# Shaping a nanobody against a bacterial multi-ubiquitin domain protein

The target is a bacterial multi-ubiquitin domain-containing protein, or possibly one domain of it: MKQHNDDKCKPNQNVKVLLNGDKVKIKSGTYIVSDLKASLGTPSDYELEIVKDGELIPLSDNDEITICGKEVFISHVKCGGSS

The starting binder is a nanobody of 118 residues: EVQLVESGGGLVQAGGSLRLSCAASGSTFNRVFQRWYRQAPGKQRELVASISLGGITDYVDSVKGRFTISRDNAENTLYLQMNSLKPEDTAVYYCWDINYINFDNEYWGQGTQVTVSS

In silico complex, binder last:
């Protein structure tokens, strides 16, 4: 994988994102999603989704995601036994 | 630019029902977060209900099971169905939206009065 300016942002900067409509301050950089949930202040057993191009994209706990600021997240309880 | 206009408020007896509407107009599309707030006399504005992209809803504990937030994307309208109304639900109700691309653009309606008599 090649490194690009548009694929990476300067890490360890104070940035803002949205979580469920609330502004949250977080450090920029690459996170494992389970650690990202802790940094956002959402329960580890909630589903976390990112909004991209008007669509919800689920994030699995073992995925990596790079935070650069202005990302938009939705978290919610998981439906029991349904997808 | 988004304009929000609430309607559907009024005077109702305790135990009654009302349906609030919030019509949205403007260039913003695919709203991600929408909310109803209320403000009773002498109190701070409080969150009542929220709906997110994908239809995820949340409510303040005092209205759970009695209020339902919903929306109609084709009509660009947000709703609050209020059942089993109590005098403590008396407030001005406001709809709220945020531009998820530019977080500085929060939008508020002018409010609609709900009065619940005992």
């Amino acid at each position: 994988m090649k490194q690009h300016n548009d694929d990476k942002c300067k890490p360890n900067q104070n940035v803002k994102v949205l979580l469920n409509g609330d502004k949250v301050k977080i450090k920029s950089g690459t996170y494992i999603v389970s650690d990202l949930k802790a940094s956002l202040g959402t329960p580890s057993d909630y589903e976390l989704e990112i909004v991209k191009d008007g669509e919800l994209i689920p994030l699995s706990d073992n995925d990596e995601i790079t935070i650069c600021g202005k990302e938009v997240f939705i978290s919610h309880v998981k439906c029991g036994g349904s997808s | 630019e988004v304009q929000l206009v609430e309607s559907g408020g009024g005077l109702v007896q305790a135990g009654g029902s009302l349906r609030l509407s919030c019509a949205a107009s403007g260039s913003t599309f695919n709203r991600v977060f929408q909310r109803w707030y209320r403000q009773a006399p002498g109190k701070q504005r409080e969150l009542v209900a929220s709906i997110s992209l994908g239809g995820i809803t949340d409510y303040v504990d005092s209205v759970k099971g009695r209020f339902t937030i919903s929306r109609d994307n084709a009509e660009n309208t947000l709703y609050l169905q209020m059942n089993s109304l109590k005098p403590e639900d008396t407030a001005v109700y406001y709809c709220w939206d945020i531009n998820y691309i530019n977080f500085d653009n929060e939008y508020w309606g002018q409010g609609t009065q709900v009065t619940v008599s005992s």

The site lies mostly on the target's strands. Leu18, Val51, Val72 and Ile74 offer hydrophobic surface, bordered by the Asn20–Gly21 loop and the charged Lys16, Asp22, Lys23 and Lys70. The nanobody meets it with all three binding loops, CDR1, CDR2 and CDR3. Numbering runs sequentially along each chain and follows no antibody scheme.

All structures and binding effects here come from computer modelling, not from measurement. Each design is built on, and compared with, the best so far, called the working design.

## The three loops on the strand face

What happens when F33T in CDR1 is paired with E106Q in CDR3? Computed binding goes down sharply. The binder's Phe33 had rested against the target's Leu18, Asn20, Gly21, Val72 and Ile74, while its Glu106 formed a salt bridge with Lys23. Without the ring and the charge, the nanobody cannot be placed reliably. Either loss could be responsible, and neither change is kept.

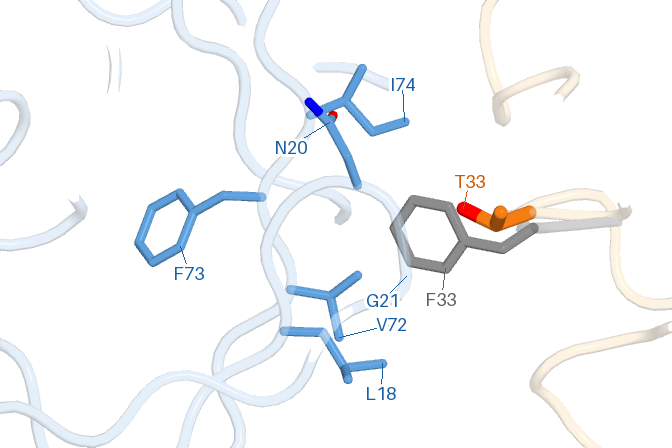
F33T, overlaid on the earlier pose, near the target's Leu18, Val72 and Ile74, with the old side chain gray, the new one orange and target residues blue. In every panel, a dashed line is a polar contact in that particular model; some don't hold up in repeat predictions, and the text doesn't count them.

How does S52G fare in CDR2? It brings a large fall in computed binding. The binder's Ser52 lies against the target's Ile74, and the glycine version finds no dependable binding position. Glycine removes the side chain and frees the backbone, so it may loosen the loop as well as cost a contact. Serine stays.

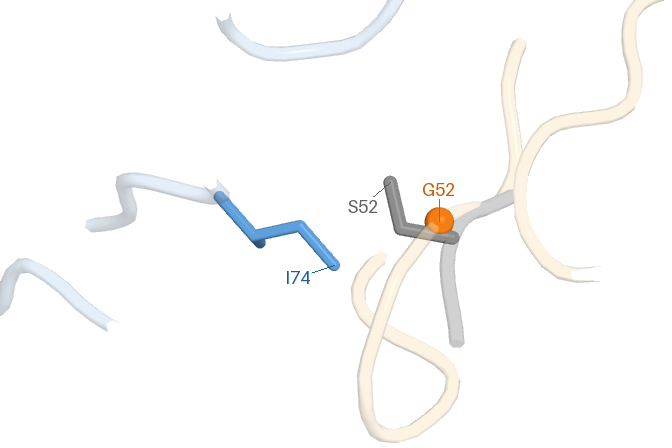
S52G, overlaid on the earlier pose, beside the target's Ile74.

What does Y100M do in CDR3? Computed binding goes up. The binder's Tyr100 touched the target's Val72, whereas methionine reaches both Val72 and Leu18. A flexible, nonpolar chain probably settles against these branched side chains more easily than a rigid ring. The binder's Asp104 also gains a salt bridge with Lys16. This becomes the working design.

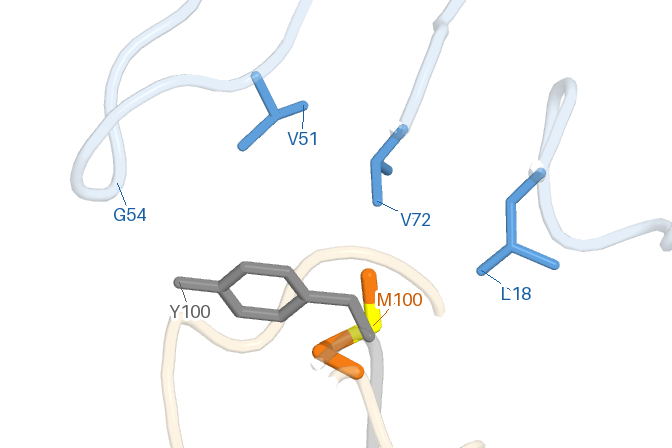
Y100M with the target's Leu18, Val51, Gly54 and Val72.

And if N102I and F103I put two isoleucines into the same loop? Computed binding drops. Binder position 102 has no lasting target contact either way. Ile103 keeps the target's Lys16, Val17, Leu18 and Lys70, but loses Phe103's contacts with Val72 and Lys23, including a backbone hydrogen bond to the latter. Met100 leaves Leu18, although Asp104 gains a salt bridge with Lys23. Isoleucine may be too small here, but the two changes cannot be separated, and both are dropped.

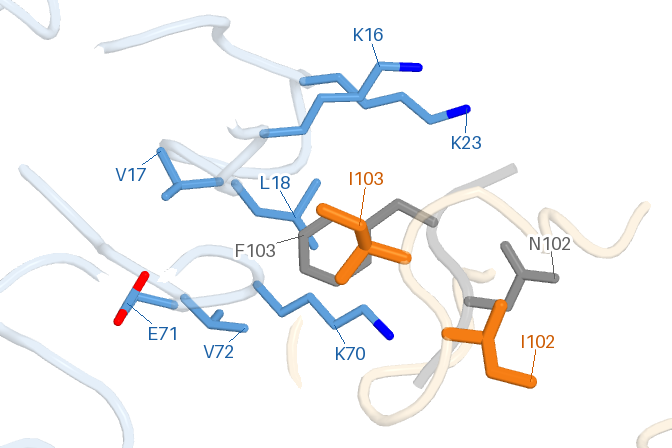
N102I and F103I near the target's Lys16, Leu18, Lys23, Lys70 and Val72.

What comes of adding a hydroxyl to the CDR1 ring with F33Y? Computed binding goes down a long way. Tyr33 keeps phenylalanine's contacts and adds hydrogen bonds to the target backbone at Asn20 and Phe73, while the binder's Arg35 loses its hydrogen bond to Gly21. The contacts alone do not explain so large a fall. Burying a polar group may cost more than the new bonds repay, and Phe33 remains.

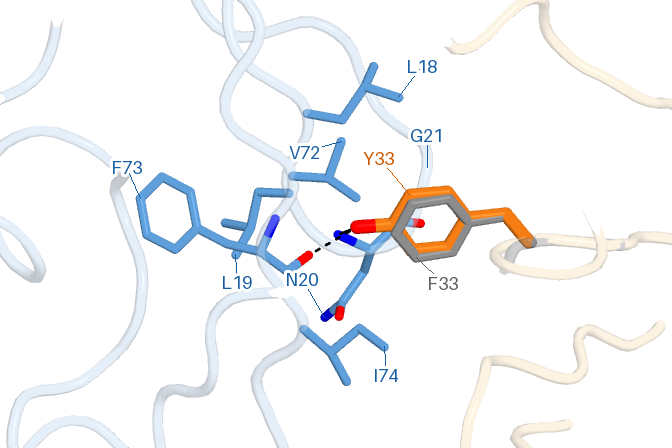
F33Y among the target's Leu18, Asn20, Gly21, Val72, Phe73 and Ile74.

## CDR3 and the lysine border

What effect does N102Y have? It lowers computed binding. Neither asparagine nor tyrosine holds a contact with the target, but the binder's neighbouring Phe103 loses touch with Val72. The effect is presumably indirect, perhaps through the shape of the loop. Asn102 is retained.

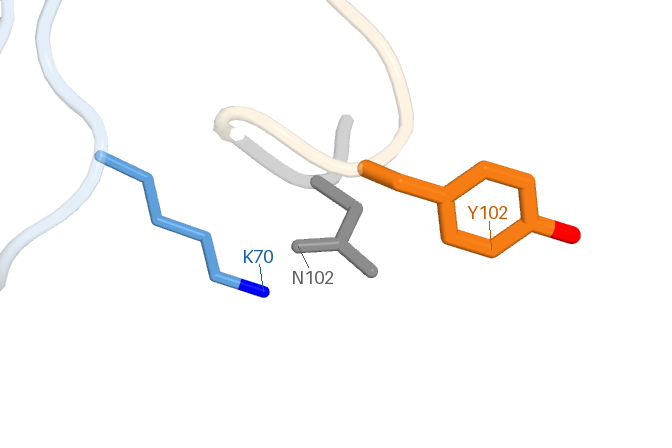
N102Y near the target's Lys70.

How does the next position respond to F103H? Computed binding falls steeply. The binder's Phe103 spans the target's Lys16, Val17, Leu18, Lys23, Lys70 and Val72, and histidine keeps only Lys70. The backbone hydrogen bond to Lys23 goes too. Lysine side chains have long hydrocarbon stems, so this patch is probably greasier than its charges suggest and ill suited to a small polar ring. The change is discarded.

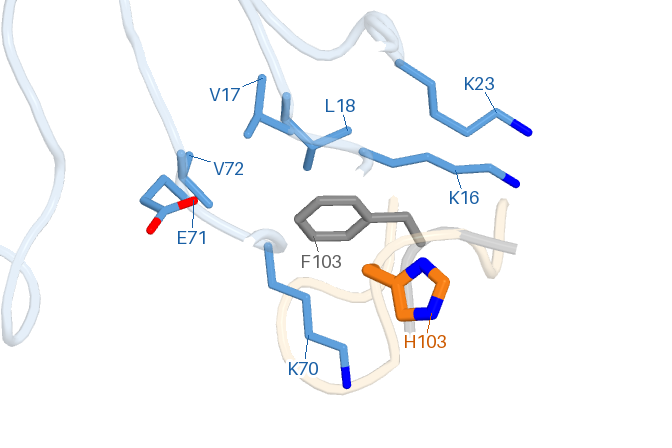
F103H with the target's Lys16, Val17, Leu18, Lys23, Lys70 and Val72.

What if V32A in CDR1 accompanies M100Y in CDR3? Computed binding goes down. Alanine gives up the contact that the binder's Val32 made with the target's Val51. The restored Tyr100 touches Val51 and Val72 but misses Leu18, and Asp104's salt bridge with Lys16 disappears. Undoing Y100M could account for the decline, so the effect of V32A is uncertain. Neither is carried forward.

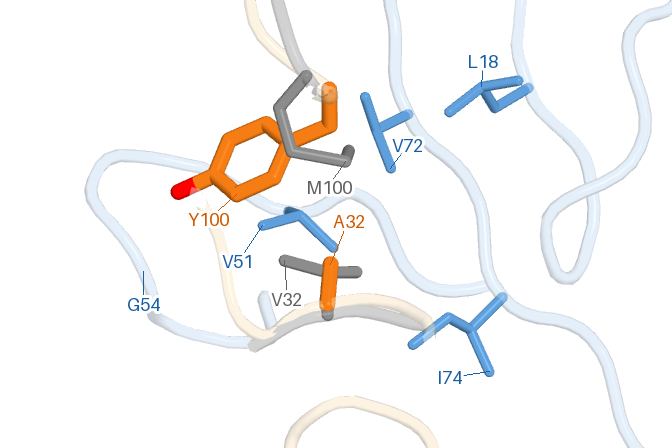
V32A and M100Y near the target's Leu18, Val51, Val72 and Ile74.

## CDR1 at the Asn20–Gly21 loop, and CDR2 along the strands

How does R35K, one positive charge for another, turn out? Computed binding declines. Lysine preserves the binder's salt bridge with the target's Asp22 and its hydrogen bond to the Asn20 backbone. It loses both the hydrogen bond and the close fit that arginine had with Gly21. Arginine's broad, flat tip can donate hydrogen bonds in several directions, which likely suits this loop. Arg35 stays.

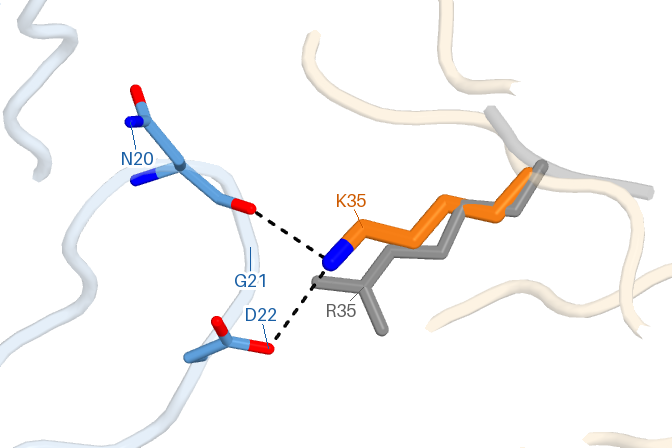
R35K beside the target's Asn20, Gly21 and Asp22.

What follows from F33H? Computed binding goes down heavily. The binder's His33 stays against the target's Asn20 and Gly21 and hydrogen-bonds to the Asn20 backbone, but lets go of Leu18, Val72 and Ile74. Glu106 also loses its salt bridge with Lys23. As with tyrosine, a new hydrogen bond seems a poor trade for a wholly nonpolar ring, and the change is set aside.

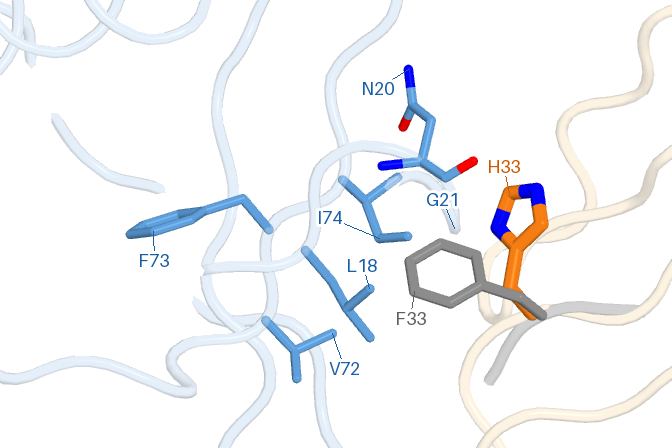
F33H with the target's Leu18, Asn20, Gly21, Val72 and Ile74.

Where do L53M and I56L take the design? Computed binding stays about level. The binder's Met53 lies along the target's Val51, Gly54, Glu55 and Leu56, just as leucine did, and its Leu56 takes over isoleucine's contact with His76. This part of CDR2 appears to accept similar hydrophobic side chains, at least in this pairing. The working design is unchanged.

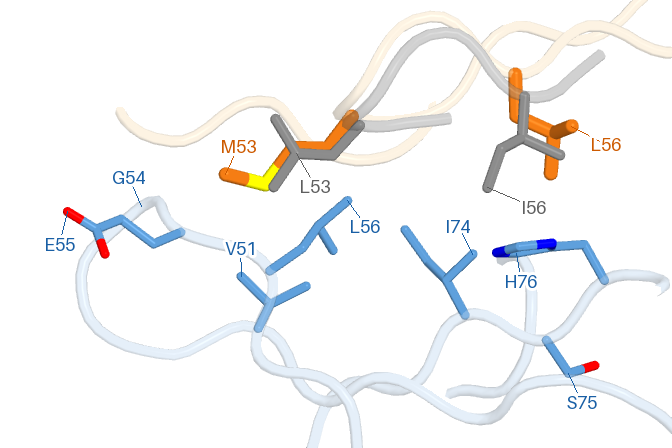
L53M and I56L along the target's Val51, Gly54, Glu55, Leu56 and His76.

What about an aliphatic side chain in CDR1, with F33L? The result is a large drop in computed binding. The model gives no trustworthy placement, so nothing can be said about which of Phe33's contacts survive. Leucine is nonpolar too, which suggests that the target's surface around Leu18, Val72 and Ile74 also needs the size and flatness of the ring. Phenylalanine is kept.

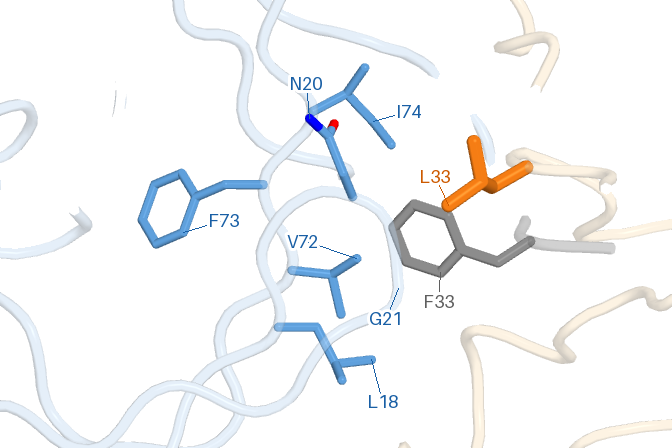
F33L near the target's Leu18, Val72 and Ile74.

## CDR1 and CDR3 around Leu18

What does a hydroxyl do in CDR3, with F103Y? Computed binding goes down. The binder's Tyr103 still touches the target's Lys16, Val17, Leu18 and Lys70, and it adds hydrogen bonds to the backbone of Lys16 and Lys70. However, it loses Val72 and Lys23, including the backbone hydrogen bond to Lys23. Satisfying the hydroxyl may pull the residue out of position. The design is not adopted.

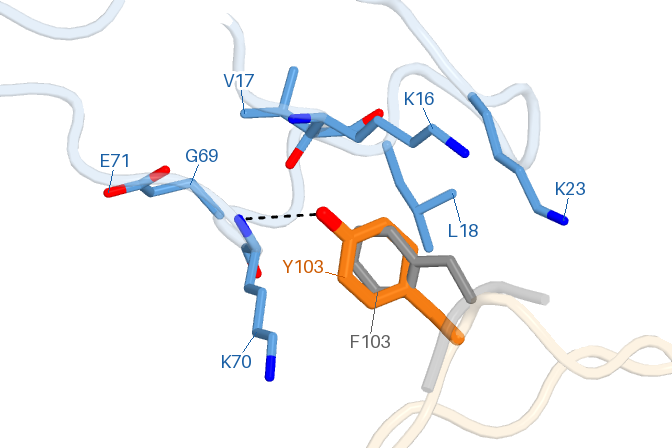
F103Y with the target's Lys16, Val17, Leu18, Lys23 and Lys70.

How do F33N and M100I behave together? Computed binding plunges. The binder's Phe33 and Met100 both covered the target's Leu18 and Val72, and with both replaced the model settles on no reliable arrangement. A small polar asparagine is a plausible cause given the other results at position 33, but isoleucine's share is unknown. Both are left behind.

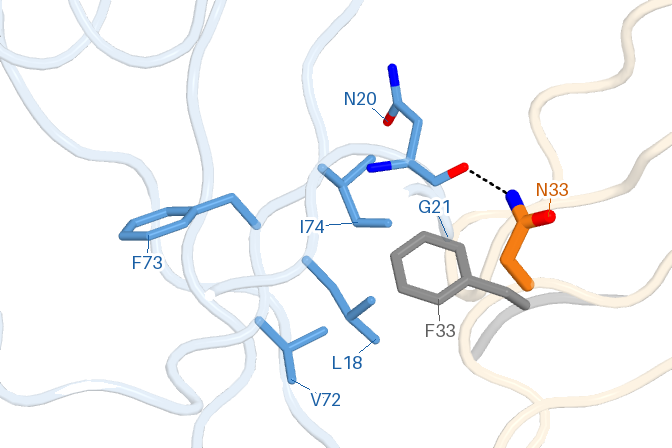
F33N near the target's Leu18, Asn20, Gly21, Val72 and Ile74.

And the pairing of F33Q with E106N? Computed binding ends up far lower, and the nanobody's placement is uncertain. Glutamine replaces the binder's ring on the target's hydrophobic surface with a polar amide, and asparagine removes the charge that paired with Lys23. Since Glu106 again changes alongside Phe33, its own worth cannot be read off. Neither change is kept.

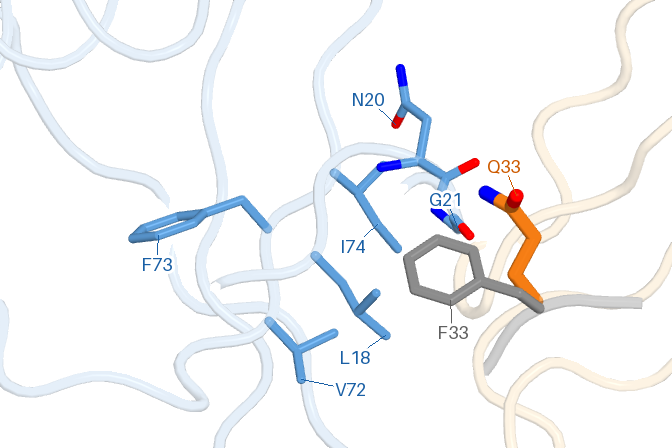
F33Q, overlaid on the earlier pose, near the target's Leu18, Val72 and Ile74.

What happens with I98T and M100Y? Together they send computed binding far down. The binder's Ile98 and Met100 both touched the target's Leu18. Thr98 holds no contact, and Tyr100 only grazes Gly54. Phe103 loses Val72, Asp104 switches from Lys16 to Lys23, and Glu106 loses its salt bridge. Uncovering Leu18 may unsettle the whole loop, though the blame cannot be divided. The working design stands.

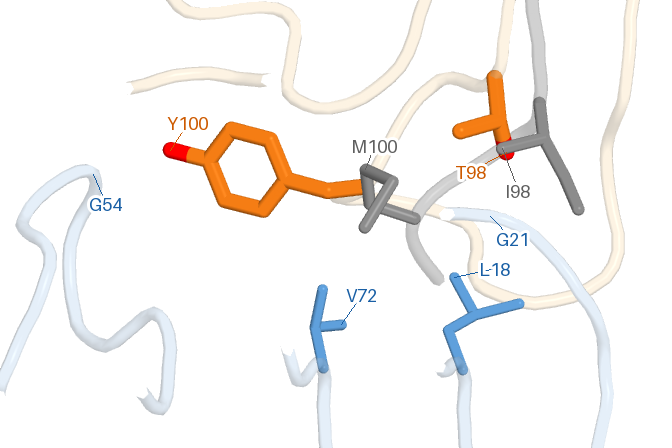
I98T and M100Y with the target's Leu18, Gly21, Gly54 and Val72.

How does moving a single methyl branch, with I98L, play out? Computed binding goes down sharply. The binder's Leu98 still touches the target's Leu18, but Phe103 no longer rests against Lys23, Asp104 moves from Lys16 to Lys23, and Glu106 loses its salt bridge there. Similar shifts appeared in the threonine design, so isoleucine's exact shape may brace CDR3. Ile98 stays.

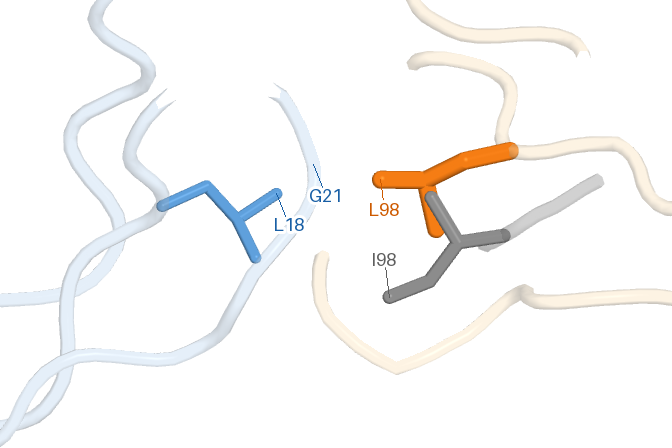
I98L beside the target's Leu18 and Gly21.

What do I101D and F103W do as a pair? Computed binding goes up. The binder's Ile101 only brushed the target's Lys70, and aspartate makes no lasting contact. Trp103 gives up Val72 but keeps Lys16, Val17, Leu18, Lys23 and Lys70, along with the backbone hydrogen bond to Lys23. Asp104 trades Lys16 for Lys23, a switch also seen in designs that fared worse. The broad ring may cover the lysine stems well, and a negative charge may suit their surroundings, but neither change can be credited alone. Both join the working design.

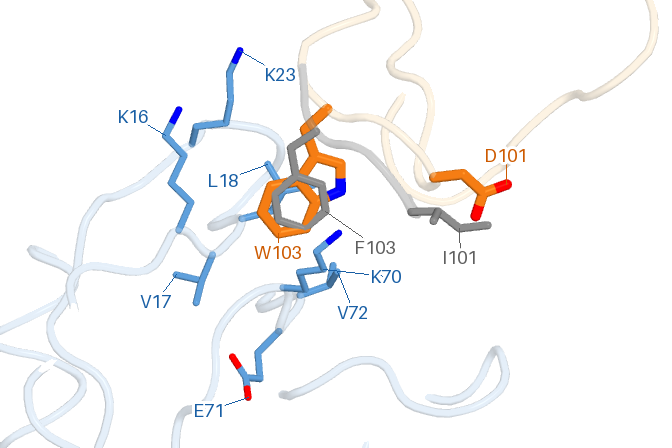
I101D and F103W near the target's Lys16, Val17, Leu18, Lys23 and Lys70.

## What the target wants from a binder

The best design overall carries Y100M, I101D and F103W: EVQLVESGGGLVQAGGSLRLSCAASGSTFNRVFQRWYRQAPGKQRELVASISLGGITDYVDSVKGRFTISRDNAENTLYLQMNSLKPEDTAVYYCWDINMDNWDNEYWGQGTQVTVSS

Its computed binding is far above that of the starting nanobody, and its interface is modelled with confidence.

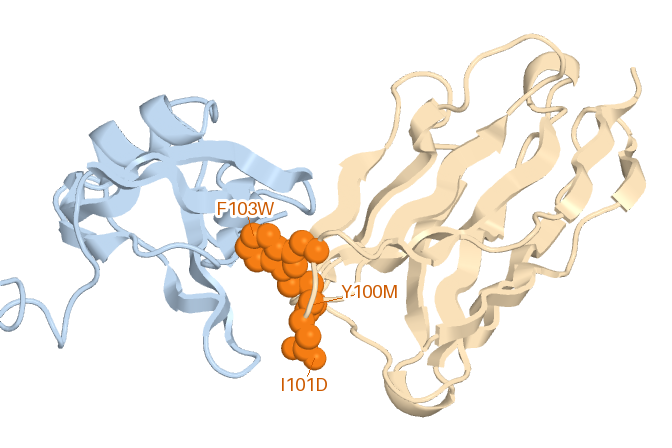
The final complex, with the target pale blue, the binder pale orange and side chains that differ from the start shown as orange spheres.

The predictions favor nonpolar cover over the target's Leu18, Val72 and Ile74. On the binder, that means phenylalanine at 33, where smaller and more polar replacements all do badly, isoleucine at 98 and flexible methionine at 100. Position 103 suits a large, mostly nonpolar ring that preserves the backbone hydrogen bond to Lys23: phenylalanine, or tryptophan in the company of Asp101.

Around this core, they favor the binder's Arg35 against the target's Asn20–Asp22 stretch and its Ser52 against Ile74. The acidic Asp104 and Glu106 face Lys23 in the best design, though neither is tested alone. Binder positions 53 and 56 appear to have some latitude among hydrophobic side chains.

The predictions argue against trading nonpolar fit for extra hydrogen bonds at 33 or 103, and against glycine at 52. They also warn against assuming that a change is harmless because it is conservative, like I98L, or makes no direct contact, like N102Y.